Researcher: What is the target, and where does the binder sit?

Modeller: It is RsmD from Eubacteriales, the 16S rRNA (guanine(966)-N(2))-methyltransferase. The site spans a helical stretch, nearby strands and loops carrying aspartates.

Researcher: The target sequence is: MRVIGGRAKRLQLKTLEGMDTRPTTDRIKETLFNMIDPWIADCDFLDLFAGSGGIGIEAASRGAKEVVFVEKNPAAMMIIRENLKHTSLEDAAVTMQSDVMTAIRSLDGRKQFDYIFMDPPYDHSLERQVLELLREHRILRDDGMVIVEASLDTSFTYLEECGFRLVKEKIYKTNKHMFIEYQQD

The starting 71-residue minibinder is: SPRRPSLFERQMAVADEVYEQFLDAFRRADPGEQRIIKLEAAERFRQRLAEEGLPEPTPRQLVAFGNMLER

How do they meet?

Modeller: All structures and binding outcomes here are predicted, not measured. The binder's first helix lies against target Ile36, Trp39, Asp143, Met145 and Val167. Its second meets target Pro38 and Trp39, and its third runs past target Pro38 and Asp42.

Researcher: Call the best design so far the parent sequence. What does the binder mutation M12R do?

Modeller: It greatly reduces predicted binding. Binder Met12, in helix 1, only grazes target Met35, and with arginine the binder cannot be placed reliably. That faint original contact doesn't explain the loss.

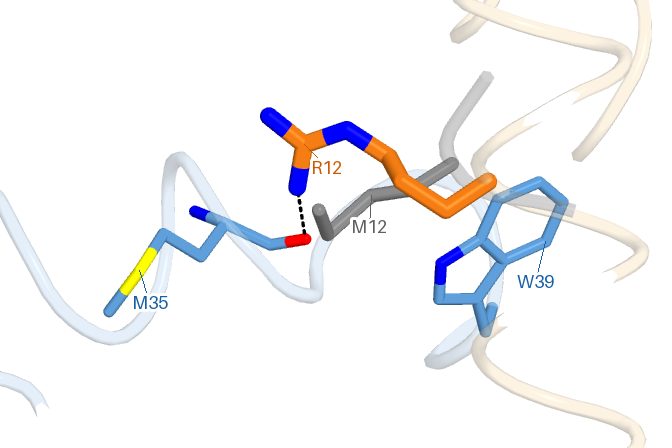
M12R beside target Met35 and Trp39, with the old side chain gray, the new one orange and target residues blue. Only one of the repeated predictions is pictured each time, with dashes for its possible hydrogen bonds; the description keeps to bonds found in a majority of the models.

Researcher: Is F8S a poorer binder than the parent sequence?

Modeller: Yes, far poorer in the prediction. Binder Phe8, in helix 1, rests against target Ile36 and Met145. Serine leaves no dependable complex, probably because a small polar group cannot cover this hydrophobic patch.

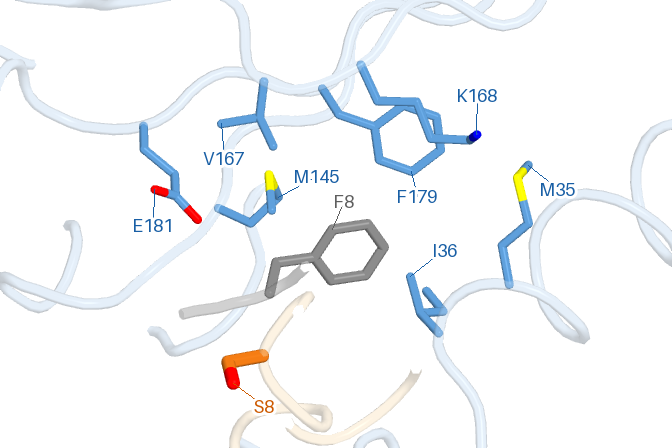
F8S laid onto the parent's pose, near target Ile36, Met145 and Val167.

Researcher: Which binds more tightly, F8W or the parent sequence?

Modeller: F8W is predicted to, and it is carried forward. Tryptophan keeps target Ile36 and Met145 and also reaches Val167, Lys168 and Phe179. Its larger ring plausibly fills the patch better.

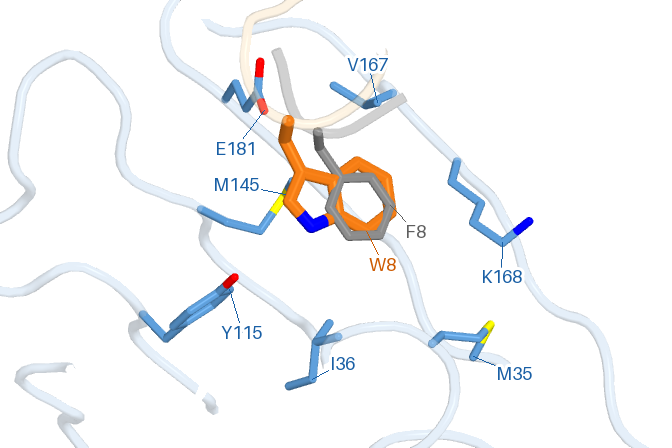
F8W among target Ile36, Met145, Val167 and Lys168.

Researcher: Summarise the effect of Q11Y.

Modeller: Sharply reduced binding is expected. Binder Gln11, in helix 1, leans on target Trp39, while the tyrosine design has no trustworthy placement. A rigid ring may not fit there.

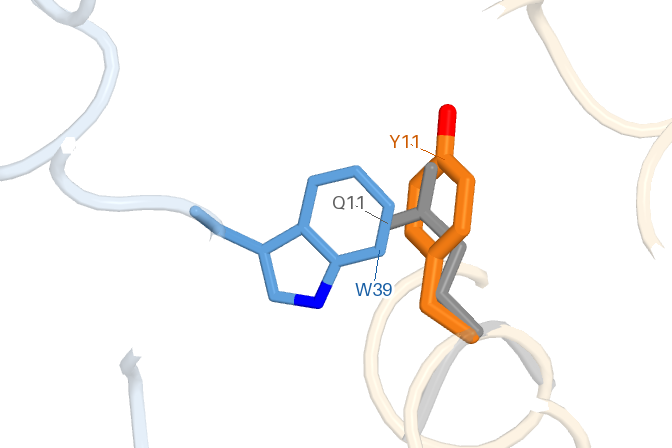
Q11Y beside target Trp39.

Researcher: Does R60N weaken binding?

Modeller: No, it is modelled as a better binder and becomes the parent sequence. Binder Arg60, in helix 3, forms a salt bridge with target Asp42. Asparagine stays against that aspartate and hydrogen-bonds to it, so a compact donor may suit it better than a long, flexible cation.

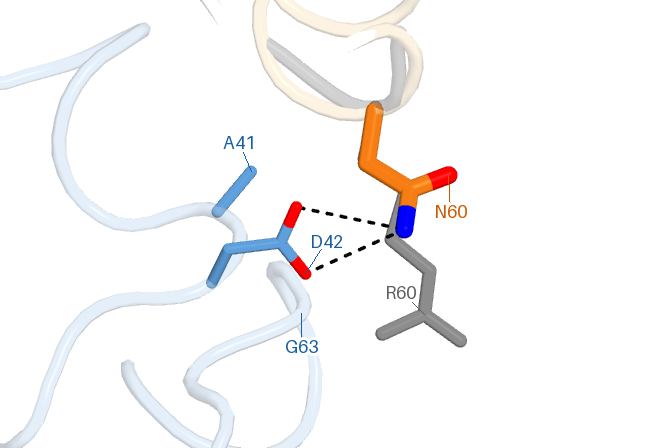
R60N near target Ala41, Asp42 and Gly63.

Researcher: How does F65R compare with the parent sequence?

Modeller: The parent is predicted to bind far more tightly. Binder Phe65, in helix 3, sits against target Pro38, and with arginine no reliable complex emerges. Aromatic faces pair well with proline rings, which a charged replacement probably cannot match.

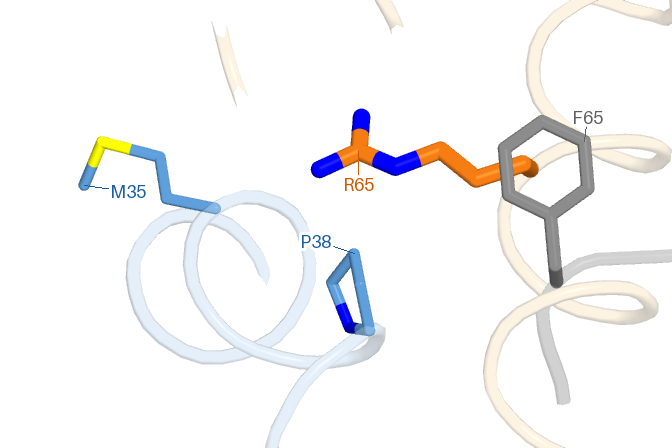
F65R near target Met35 and Pro38.

Researcher: What follows from R4Q?

Modeller: Essentially unaltered predicted binding, so the parent stays. Binder Arg4, in the opening loop, forms a salt bridge with target Asp185, whereas glutamine merely brushes target Arg165 and Gln184. The bridge seems dispensable.

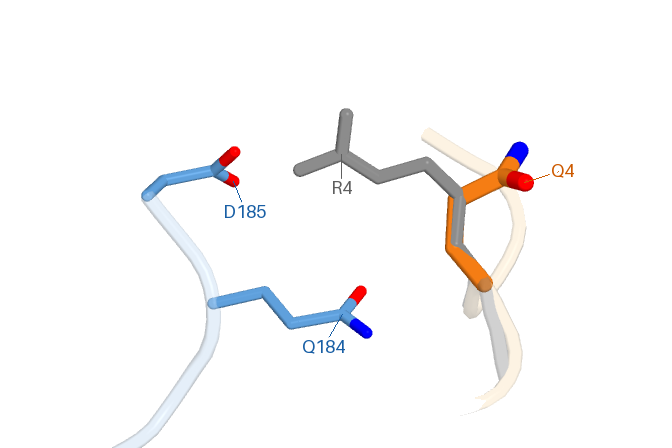
R4Q near target Gln184 and Asp185.

Researcher: Is Q11K a poorer binder?

Modeller: No, it is computed to be about equivalent, and is not kept. Lysine lies against target Trp39 as glutamine does. Given the tyrosine result, this position appears to accept slender, flexible chains.

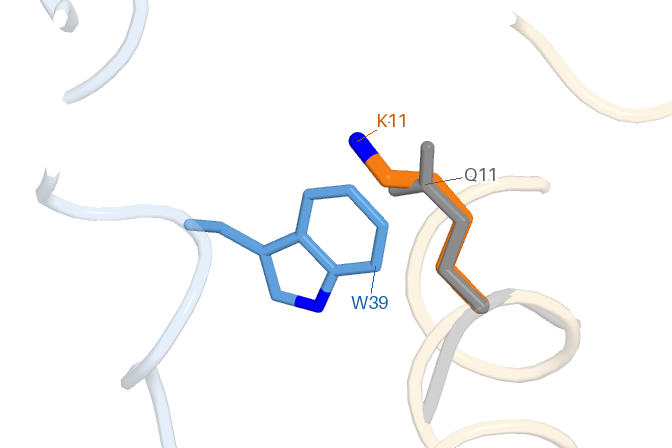
Q11K beside target Trp39.

Researcher: Which holds the target better, P57Q or the parent sequence?

Modeller: The parent, by prediction. Binder Pro57, in the loop before helix 3, hardly reaches target Trp39. Glutamine hydrogen-bonds to that tryptophan, and binder Met12 gains contact with it too. However, binder Phe45 loses target Pro38 and Trp39, and binder Gln61 also loses Trp39, which likely outweighs the gains.

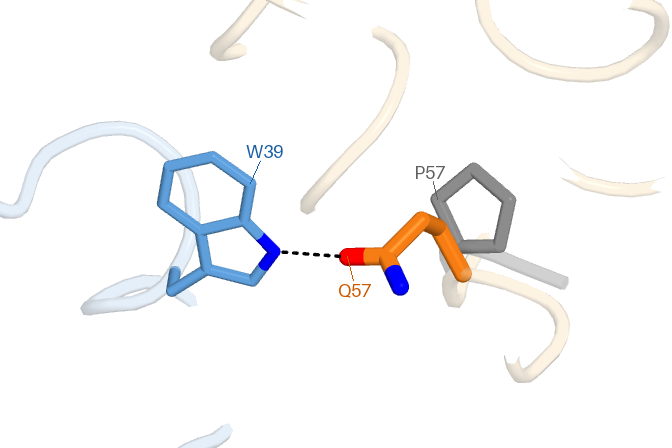
P57Q beside target Trp39.

Researcher: What is the consequence of A64G?

Modeller: Reduced predicted binding. Binder Ala64, in helix 3, nestles against target Pro38, which glycine scarcely contacts. Losing the methyl group probably costs packing and may loosen the helix.

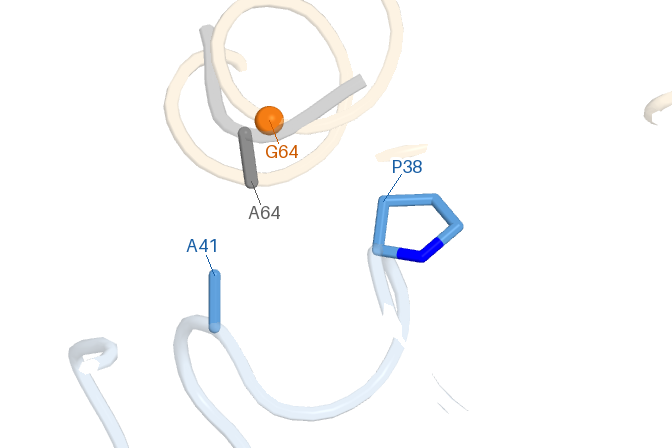
A64G near target Pro38 and Ala41.

Researcher: Does L7F bind less well than the parent sequence?

Modeller: Yes, it is expected to. At binder position 7, in helix 1, both side chains contact target Asp143. Elsewhere, binder Arg71 comes near the like-charged target Arg62. Repulsion may contribute, but the local contacts offer no explanation.

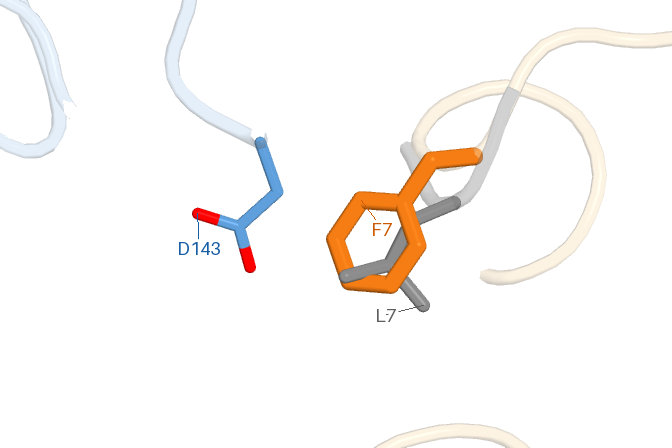
L7F beside target Asp143.

Researcher: Compare F45I with the parent sequence.

Modeller: The parent's modelled binding is much tighter. Binder Phe45, in helix 2, covers target Pro38 and Trp39, while isoleucine makes no lasting target contact, presumably lacking the reach. Binder Ser6 and Arg71 also lose hydrogen bonds to target Glu181 and Asn34 respectively, and new packing elsewhere doesn't compensate.

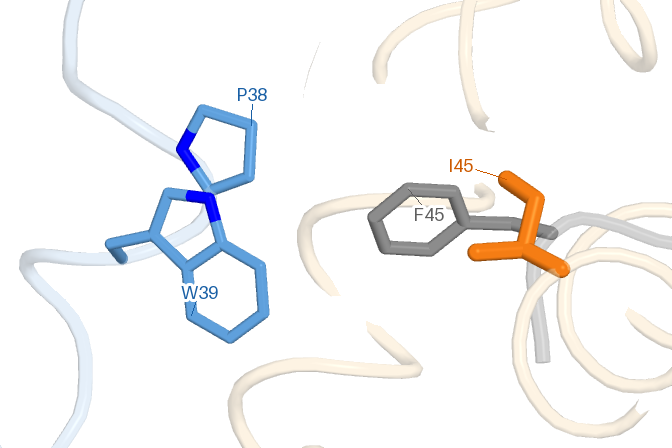
F45I near target Pro38 and Trp39.

Researcher: Summarise what L7V does.

Modeller: Predicted binding is about unchanged, and the parent stays. Valine gives up binder Leu7's contact with target Asp143, suggesting that this pairing of hydrocarbon and acid contributes little.

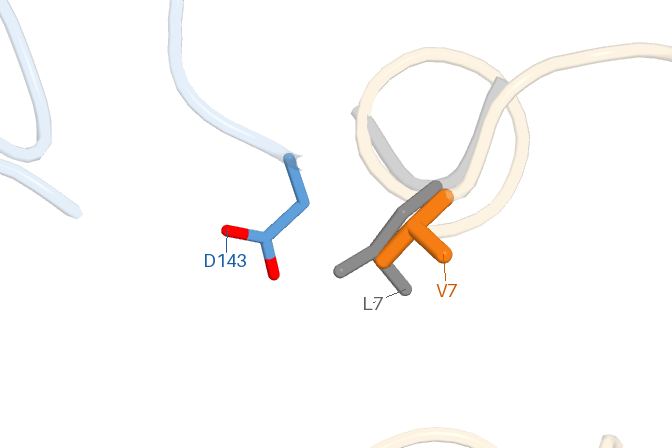
L7V beside target Asp143.

Researcher: Is the M68H design a poorer binder?

Modeller: Yes, in the prediction. Binder Met68, in helix 3, lies across target Asp37 and Pro38. Histidine meets target Asn34 instead, and binder Arg71 loses its hydrogen bonds and packing with that residue. Flexible methionine seems to fit without disturbing its neighbour.

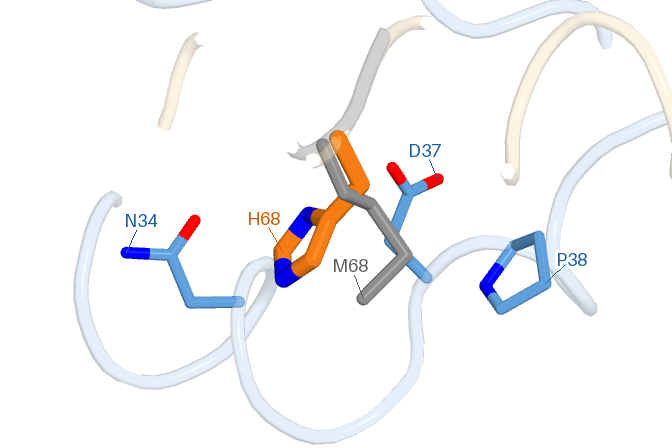
M68H near target Asn34, Asp37 and Pro38.

Researcher: Which binds more tightly, L49K or the parent sequence?

Modeller: The parent is expected to. At binder position 49, in helix 2, either side chain only skims target Trp39. Binder Gln61 loses that tryptophan while binder Ala15 gains it, and binder Arg71 forms a salt bridge with target Asp37 but nears target Arg62. These mixed shifts give no clear cause.

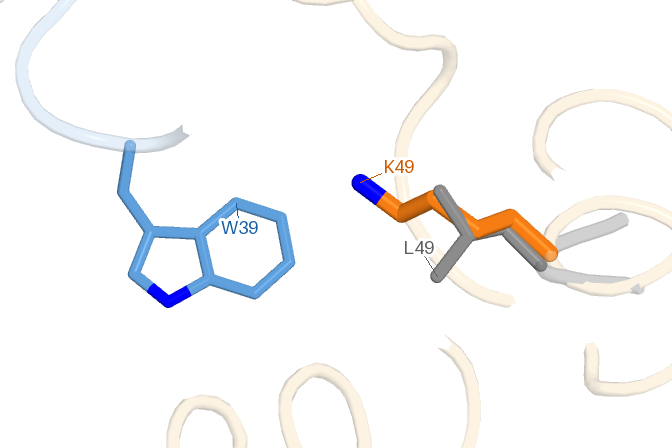
L49K beside target Trp39.

Researcher: What does M12R do in the current parent sequence?

Modeller: It enhances predicted binding and is carried forward. Where binder Met12 only brushes target Met35, arginine rests against it and hydrogen-bonds to the backbone of target Met35 and Asp37. Binder Ala15 also gains contact with target Trp39. Unlike the starting design, this parent carries F8W+R60N, which may position the arginine to reach backbone carbonyls, though neither mutation can be singled out.

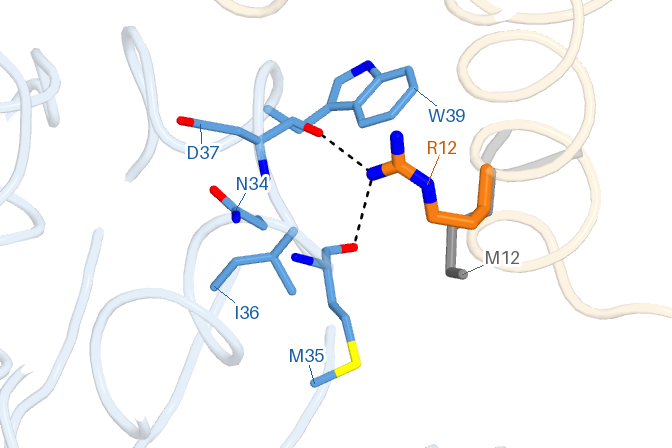
M12R among target Met35, Asp37 and Trp39.

Researcher: Is A64Y poorer than the parent sequence?

Modeller: Yes, its computed binding is far poorer. Binder Ala64 fits against target Pro38, but tyrosine leaves no credible arrangement. Together with the glycine result, this suggests room for a methyl group but not a large ring.

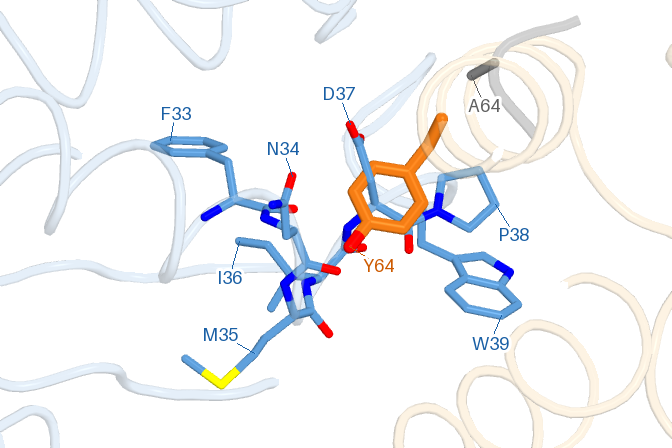
A64Y laid onto the parent's pose, near target Asp37, Pro38 and Trp39.

Researcher: Which design is best overall?

Modeller: F8W+M12R+R60N, predicted to bind far better than the start, with a confidently modelled interface. Its sequence is: SPRRPSLWERQRAVADEVYEQFLDAFRRADPGEQRIIKLEAAERFRQRLAEEGLPEPTPNQLVAFGNMLER

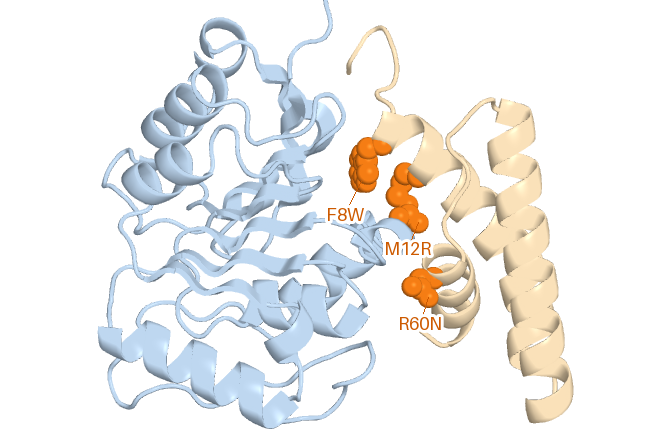
The whole final complex, with the target pale blue, the binder pale orange and the mutated side chains as orange spheres.

Researcher: What does this target want from a binder?

Modeller: The predictions favor a large aromatic, tryptophan, at binder position 8, against target Met145 and Val167. They also favor enclosing target Pro38 and Trp39, using the binder's aromatic Phe45 and Phe65, small Ala64, flexible Met68 and a slender glutamine or lysine at 11. Well-placed hydrogen-bond donors help: binder Asn60 for target Asp42 and, with F8W+R60N present, binder Arg12 for the target backbone.

Binder positions 4 and 7 tolerate some change, though phenylalanine at 7 is disfavored. The predictions argue for keeping binder Leu49 and Pro57 despite their faint contacts, and against removing the aromatic anchors, putting tyrosine at 11 or 64, or using glycine at 64 or histidine at 68.